The target is pyridoxamine 5'-phosphate oxidase from a Chloroflexota bacterium.

Target sequence: MNVISTEAQKRLETEQNIWMGSVRPDGRPHLAPIWFVWEAGKIYVSTDPKSVKAHNIQSNPRVVMALESGLKPVICEGSAETVSAPWPEEIIAAFLKKYEWDITKEEQYNQLIAITPDRWLVW

Starting nanobody, numbered sequentially along the chain: QVQLQESGGGLVQPGGSLRLSCAASGSISSAYRVGWYRQAPGKQREPVAISTYSGTLRYAEPVKGRFTISRDNAQNKVYLQMNSLKPEDTAVYYCWLELPPNGAESWGQGTQVTVSS

Computed backbone of the complex, before any changes:
């Protein structure tokens, strides 16, 4: 696995949205923006369990994640998995710190997904 | 999508007070950041007062000590109490909230506040 720069890691910590690409059961791509946190070498998102991305990862865990800039891209290919409750305190704290959002009190966006990067696309 | 509607704007003399109200069509409880922005003629829209999920209140420097944001989560309303109004406060005031899970914004239609003698 290639190593991302310190600058890219700081952008993962501070930027508001990441694009999440996933694959539907029939092979069609899906792409949507979402709030995320970068913790312990993984990307975490909290989403609606009825969403397309949540269904997609059940049949195909492969995802691609990209920050918003096409001029200074930070892109990773990785694997997604649903995180079982109770959720790690550091992840809950990271969402609260970055977005002032308590994901433990969410009634709709209450599926926590961890993305483990396999490869960074650096240009 | 949560829809927002402001009321309470109008014409007021310098030194006067107004209370703006914003009615939301859905819950504004613990998952949202909510606030007020304003736009004076020929200027960009700017934040005035923001209430964060954690209950932190943030005010633009020109309005500190004069404006107070509050909210009633049970009634899904947000308020802006504006005291000691100055001509510089003349603007269209917009209610705003930021929605999970991607930060999509909802804006009201705006209410005019005019401070003039």
């Amino acid at each position: 696995m290639n190593v991302i720069s310190t600058e890219a890691q700081k952008r993962l910590e501070t930027e508001q949205n990441i694009w999440m690409g996933s694959v539907r059961p029939d092979g069609r791509p899906h792409l949507a923006p979402i709030w995320f946190v970068w913790e312990a070498g993984k990307i975490y998102v909290s989403t609606d369990p009825k969403s397309v991305k949540a269904h997609n990862i059940q049949s195909n865990p492969r995802v691609v994640m990209a920050l918003e800039s096409g001029l200074k891209p930070v892109i990773c290919e990785g694997s997604a998995e649903t995180v079982s409750a109770p959720w790690p305190e550091e992840i809950i704290a990271a969402f609260l710190k970055k977005y002032e959002w308590d994901i433990t009190k969410e009634e709709q966006y209450n599926q926590l997904i961890a993305i483990t990067p396999d490869r960074w696309l650096v240009w | 999508q949560v829809q927002l509607q402001e009321s309470g704007g109008g014409l007021v003399q310098p030194g006067g007070s107004l209370r703006l109200s914003c009615a939301a069509s859905g819950s504004i409880s613990s998952a949202y950041r909510v606030g007020w922005y304003r736009q004076a003629p020929g200027k960009q829209r700017e934040p005035v007062a923001i209430s964060t999920y954690s209950g932190t209140l943030r005010y633009a420097e020109p309005v500190k000590g004069r404006f107070t944001i509050s909210r009633d989560n049970a009634q899904n309303k947000v308020y802006l109490q504006m005291n000691s109004l100055k001509p510089e406060d003349t603007a269209v005031y917009y209610c705003w909230l930021e929605l999970p899970p991607n930060g999509a914004e909802s804006w009201g239609q705006g209410t005019q506040v005019t401070v003039s003698s």

All structures and binding outcomes here are computed predictions, with no measured affinities behind them.

It is p.Ser54Leu that is evaluated first, at a CDR2 serine that only grazes target Glu100. The resulting nanobody is predicted to bind more tightly than the starting design and becomes the reference. Leucine packs against Glu100, although binder Thr52 gives up its own contact there. The longer, nonpolar side chain probably covers the glutamate's aliphatic stem better than serine can.

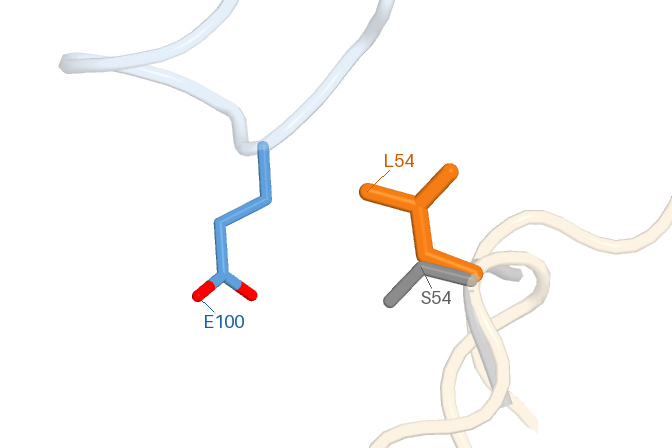
p.Ser54Leu beside target Glu100, with the old binder laid onto the new pose, the old side chain gray, the new one orange and target residues blue. Each close-up shows one of several predicted models, with close polar atoms joined by dashes; the description keeps to bonds found in a majority of the models.

The next candidate models p.Gly103Trp, at a CDR3 glycine that has only glancing contact with target Trp35. The substitution appears to impair predicted binding severely, and the reference stays. No reliable pose emerges, so the cause is uncertain: the indole may not fit, or the loop may need glycine's backbone freedom.

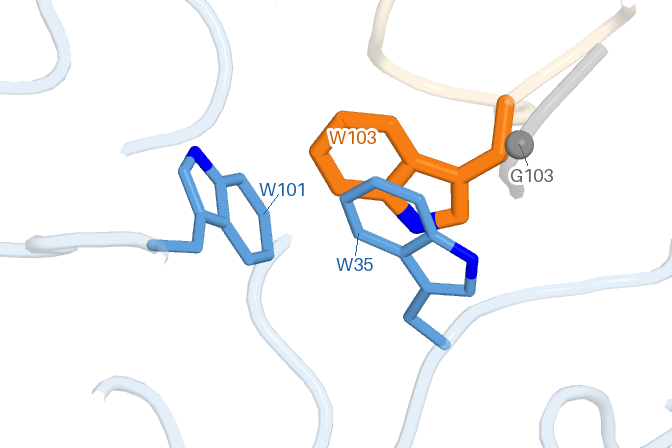
p.Gly103Trp laid onto the reference pose, with target Trp35 and Trp101.

In p.Asn102Gly, the CDR3 residue replaced lies against target Pro33 and hydrogen-bonds through its backbone to target Asn17. The predicted effect is strongly unfavorable for binding, and asparagine is kept. The complex cannot be modeled with confidence. Glycine could in principle make the same backbone bond, which suggests that the side chain's packing, or its restraint of the loop, matters.

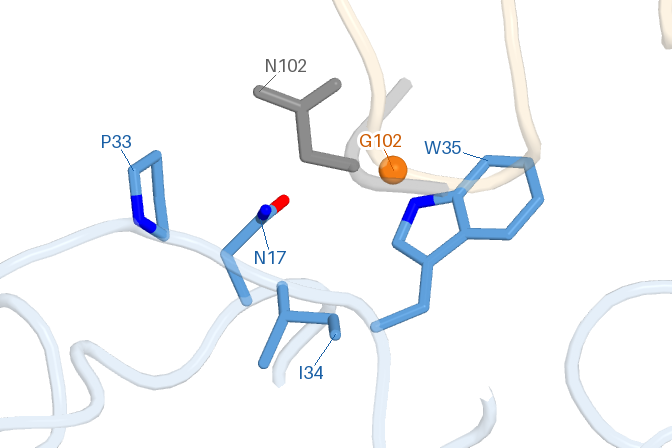
p.Asn102Gly laid onto the reference pose, with target Asn17, Pro33, Ile34 and Trp35.

The substitution under evaluation is now p.Pro100Arg, at a CDR3 proline nestled against target Trp35, Trp101 and Tyr109. This candidate is predicted to bind about as tightly as the reference and is not adopted. Arginine keeps the packing on Trp101 and Tyr109, adds a backbone hydrogen bond to Tyr109 and forms a salt bridge with target Glu106. These gains plausibly just offset the loss of the Trp35 contact and of proline's rigidity.

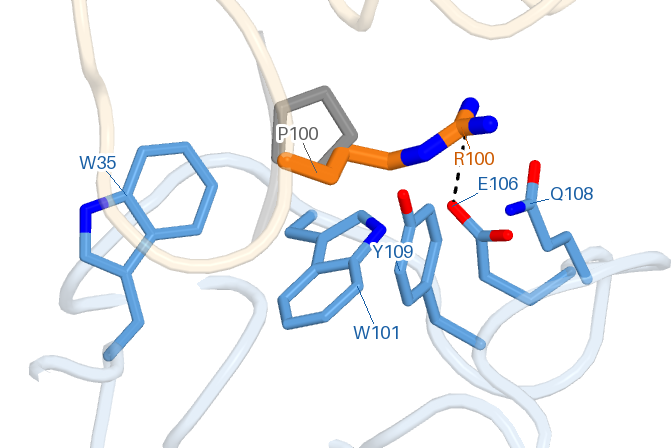
p.Pro100Arg among target Trp35, Trp101, Glu106 and Tyr109.

With p.Glu98Lys, the model reverses the charge of a CDR3 residue that just brushes target Trp35. Predicted binding appears essentially unaffected, so glutamate remains. Lysine finds no lasting partner, and binder Tyr32 loses its packing on target Trp101. The sign of the charge at position 98 seems to matter little.

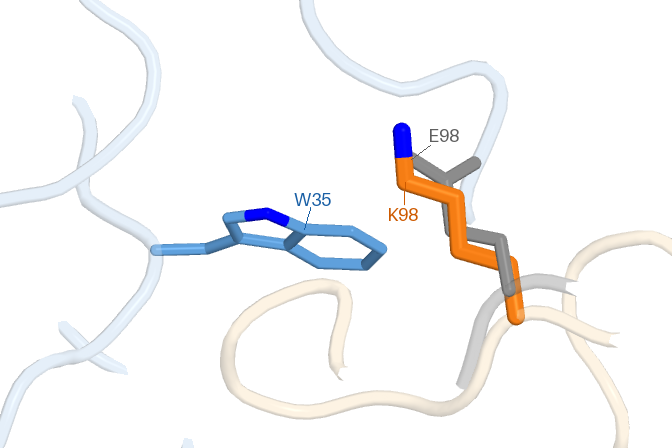
p.Glu98Lys near target Trp35.

Candidate p.Pro101Gly alters a CDR3 proline that rests on target Ile34 and Tyr109 and shares a main-chain hydrogen bond with target Trp35. Its computed effect on binding is highly unfavorable, and the proline stays. No dependable pose is found. The ring likely both supplies nonpolar surface and holds the backbone in position for bonding, and glycine does neither.

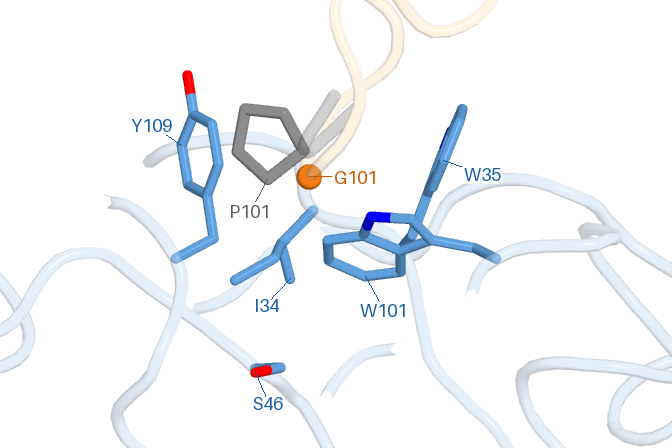
p.Pro101Gly with target Ile34, Trp35 and Tyr109.

It is p.Tyr32Glu that is examined next. This CDR1 tyrosine packs against target Trp35, Tyr99, Glu100 and Trp101 and hydrogen-bonds to the backbone of Tyr99. The resulting nanobody is predicted to bind far more loosely than the reference and is discarded. Its placement on the target is unresolved, but a carboxylate is probably a poor fit between tryptophan rings and close to the negative charge of Glu100.

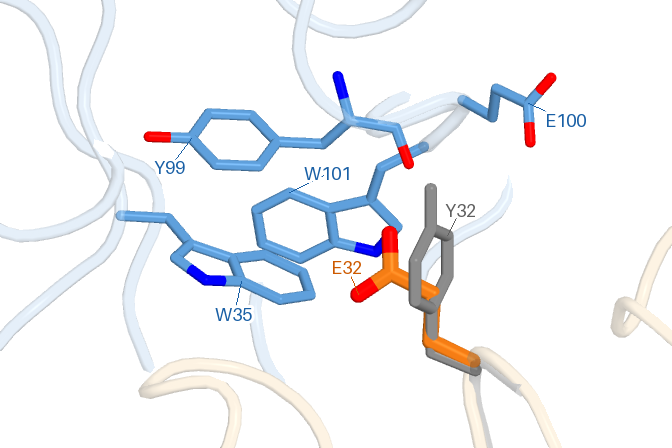
p.Tyr32Glu laid onto the reference pose, with target Trp35, Tyr99, Glu100 and Trp101.

What is modeled in p.Tyr53Trp is a larger ring at a CDR2 position where tyrosine lies on target Trp101 and hydrogen-bonds to the backbone of target Asp102. It appears to leave predicted binding unchanged, and the reference stands. Tryptophan packs against target Trp101, Asp102 and Lys105 but lacks the hydrogen bond, so broader packing may simply be traded for a polar contact.

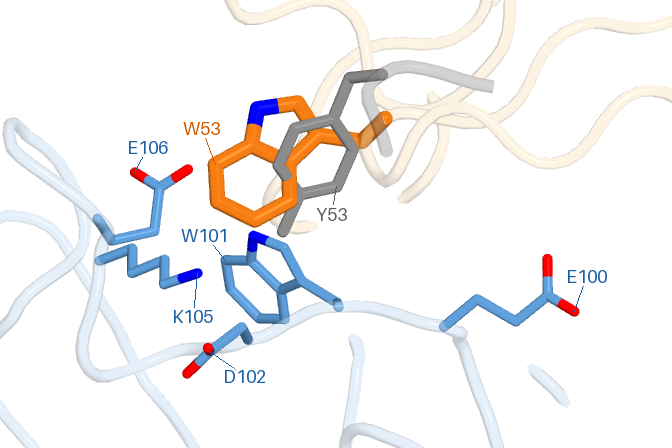
p.Tyr53Trp with target Trp101, Asp102 and Lys105.

Candidate p.Pro100Ser returns to the binder proline that contacts target Trp35, Trp101 and Tyr109. The predicted effect is unfavorable for binding, and the substitution is dropped. No pose is well supported. Since arginine is tolerated here, proline itself is not indispensable; serine more likely falls short because it is too small and polar to cover the aromatic surface or to reach a compensating partner.

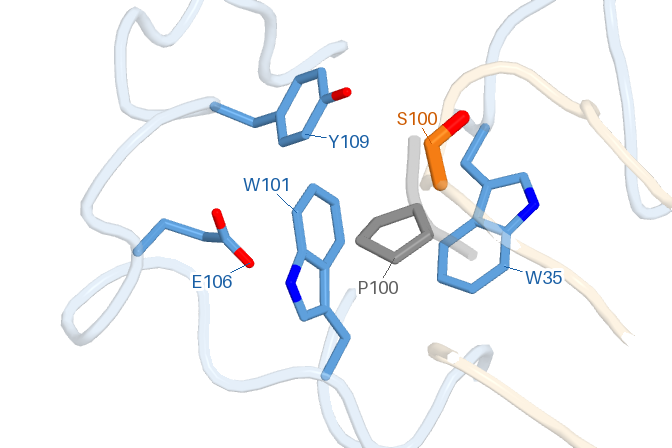
p.Pro100Ser with target Trp35, Trp101, Glu106 and Tyr109.

Evaluation moves to p.Leu54Met, at the CDR2 leucine that leans on target Glu100. This nanobody is expected to bind as tightly as the reference, which keeps its leucine. Methionine preserves the Glu100 contact and extends to target Leu96. Either sizable nonpolar side chain seems to serve, with no evident return on the extra reach.

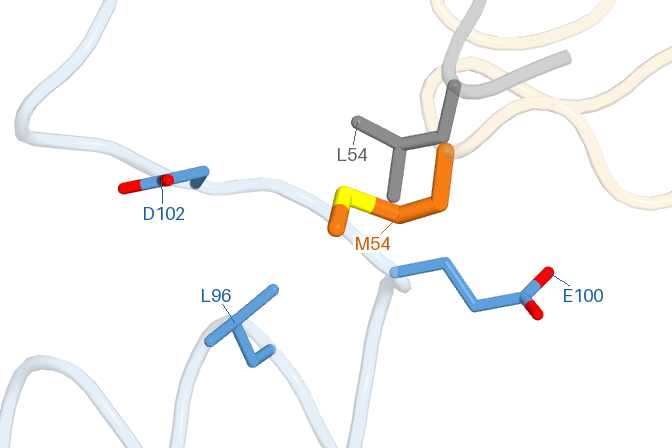
p.Leu54Met with target Leu96 and Glu100.

Modeled next is p.Leu99Asn, at a CDR3 leucine that scarcely meets target Trp35. It appears to make no real difference to predicted binding and is not carried forward. Asparagine stays just as far toward the margin. This side chain probably contributes too little to the interface for its polarity to matter.

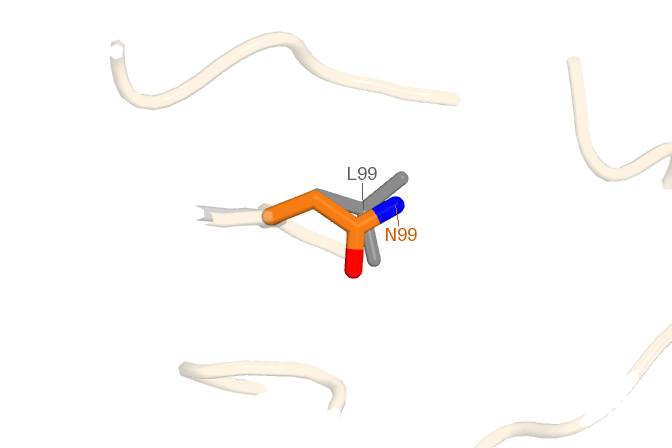
p.Leu99Asn, with no target residue close enough to be drawn.

Candidate p.Tyr53Arg replaces the CDR2 tyrosine that contacts target Trp101 and the backbone of target Asp102. The predicted effect is favorable for binding, and this design, which also carries Leu54, becomes the reference. Arginine packs on target Trp35 and Glu100 and hydrogen-bonds to the backbone of target Tyr99, while binder Tyr32 loses its packing on target Trp35 and Trp101. A long, positively charged hydrogen-bond donor plausibly suits this patch, where aromatic rings adjoin acidic residues.

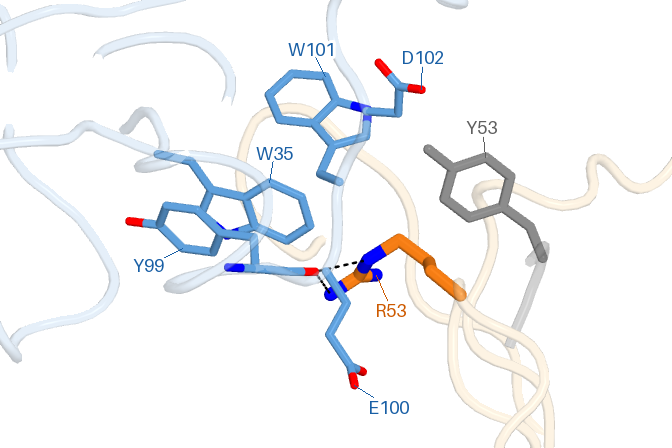
p.Tyr53Arg with target Trp35, Tyr99, Glu100, Trp101 and Asp102.

It is p.Leu99Pro that is now tested, again at the CDR3 leucine on the fringe of target Trp35. The result is a predicted looser binder than the reference, so leucine is retained. Proline is equally peripheral, and binder Glu98 gains packing on Trp35, but binder Arg53 loses its hydrogen bond to the backbone of target Tyr99. Given that asparagine is tolerated, the likely cause is proline's constraint on the loop backbone, felt elsewhere in the interface.

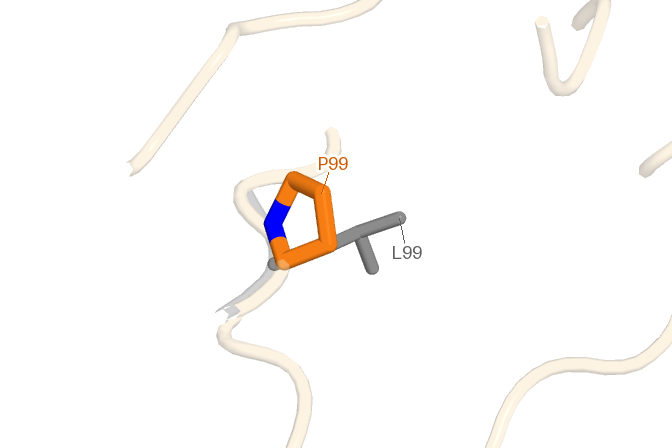
p.Leu99Pro, with no target residue near enough to be shown.

What is modeled in p.Arg53Leu is the replacement of the CDR2 arginine that lies against target Trp35 and Glu100 and bonds to the backbone of target Tyr99. It appears to impair predicted binding, and arginine stays. Leucine makes no persistent contact, and binder Asn102 loses a backbone hydrogen bond to target Trp35. Tyrosine, tryptophan and arginine all reach the target from here, whereas leucine is probably too short, and its side chain cannot donate a hydrogen bond.

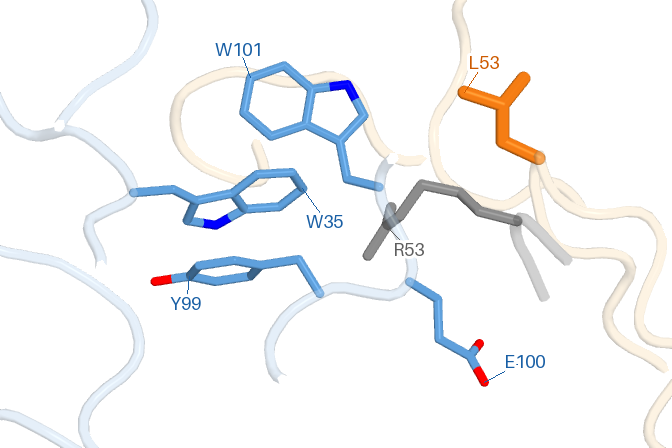
p.Arg53Leu with target Trp35, Tyr99, Glu100 and Trp101.

Candidate p.Pro100Trp puts an indole in place of the CDR3 proline set against target Trp35, Trp101 and Tyr109. The computed effect is very unfavorable for binding, and the reference is unchanged. The model settles on no convincing pose. An aromatic site does not necessarily welcome another aromatic ring: flexible arginine can bend toward target Glu106, but a broad, rigid indole may have nowhere to go.

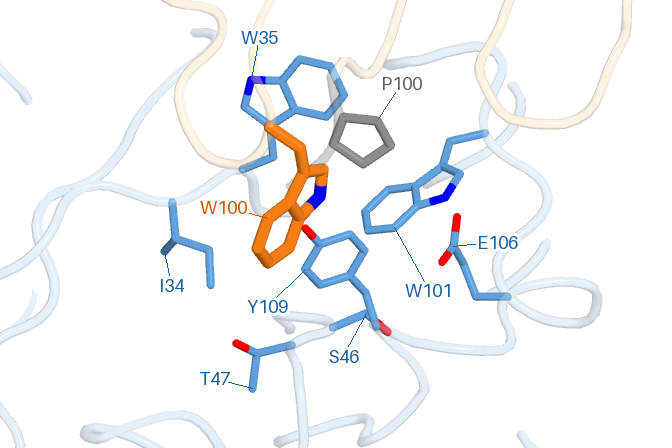
p.Pro100Trp with target Trp35, Trp101, Glu106 and Tyr109.

It is p.Tyr32His that is evaluated here, at a CDR1 tyrosine that has no stable target contact in the current reference. The resulting nanobody is predicted to bind more tightly and becomes the reference. Histidine packs on target Trp35 and Trp101 and hydrogen-bonds to the backbone of target Tyr99. Binder Arg53 leaves target Trp35, Tyr99 and Glu100 to form a salt bridge with target Glu106, and binder Glu98 gains packing on Trp35. The smaller ring seems to restore contacts that tyrosine once made, without glutamate's negative charge, while arginine finds a complementary partner.

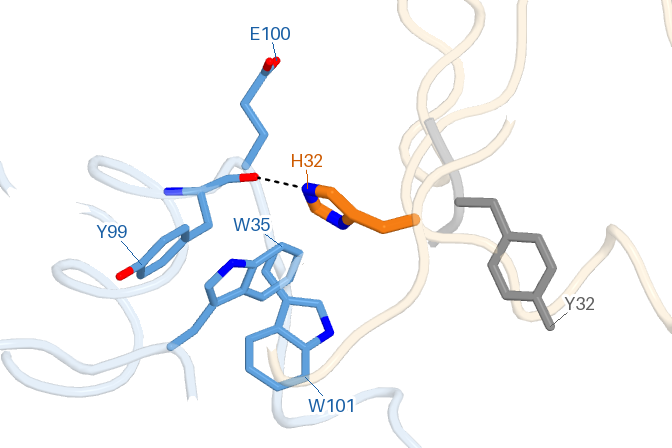
p.Tyr32His with target Trp35, Tyr99, Glu100 and Trp101.

The best design overall is p.Tyr32His + p.Tyr53Arg + p.Ser54Leu. It is predicted to bind far better than the starting nanobody, and its interface is modeled with confidence.

Final sequence: QVQLQESGGGLVQPGGSLRLSCAASGSISSAHRVGWYRQAPGKQREPVAISTRLGTLRYAEPVKGRFTISRDNAQNKVYLQMNSLKPEDTAVYYCWLELPPNGAESWGQGTQVTVSS

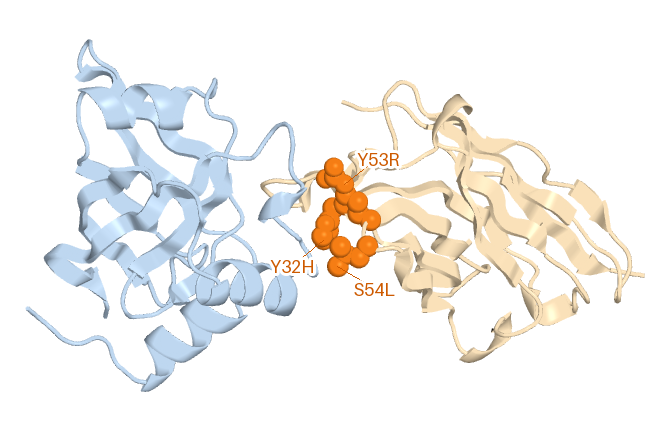
The whole final complex, with the target pale blue, the binder pale orange and the side chains that differ from the start as orange spheres.

The predictions favor a binder that covers the target's aromatic patch of Trp35, Trp101 and Tyr109 with compact rings and meets the neighboring glutamates with positive charge. In CDR3, binder Pro100 lies on that patch, with arginine an acceptable alternative. Binder Pro101 packs on target Ile34 and Tyr109, binder Asn102 packs on target Pro33, and their backbones supply hydrogen bonds to target Trp35 and, from Asn102, to target Asn17.

In CDR1, the preferred residue at position 32 is histidine, a small ring that can also bond to the backbone of target Tyr99. In CDR2, the models favor arginine at 53, which finally pairs with target Glu106, and leucine or methionine at 54 against target Glu100. Binder Arg58, never varied, forms a salt bridge with Glu100 in both the starting and final designs.

Binder positions 98 and 99 tolerate lysine and asparagine, respectively. The predictions argue against glutamate at 32, leucine at 53, proline at 99, serine or tryptophan at 100, glycine at 101 or 102, and tryptophan in place of Gly103. Taken together, they favor preserving the shape of CDR3 and seeking gains in the loops beside it.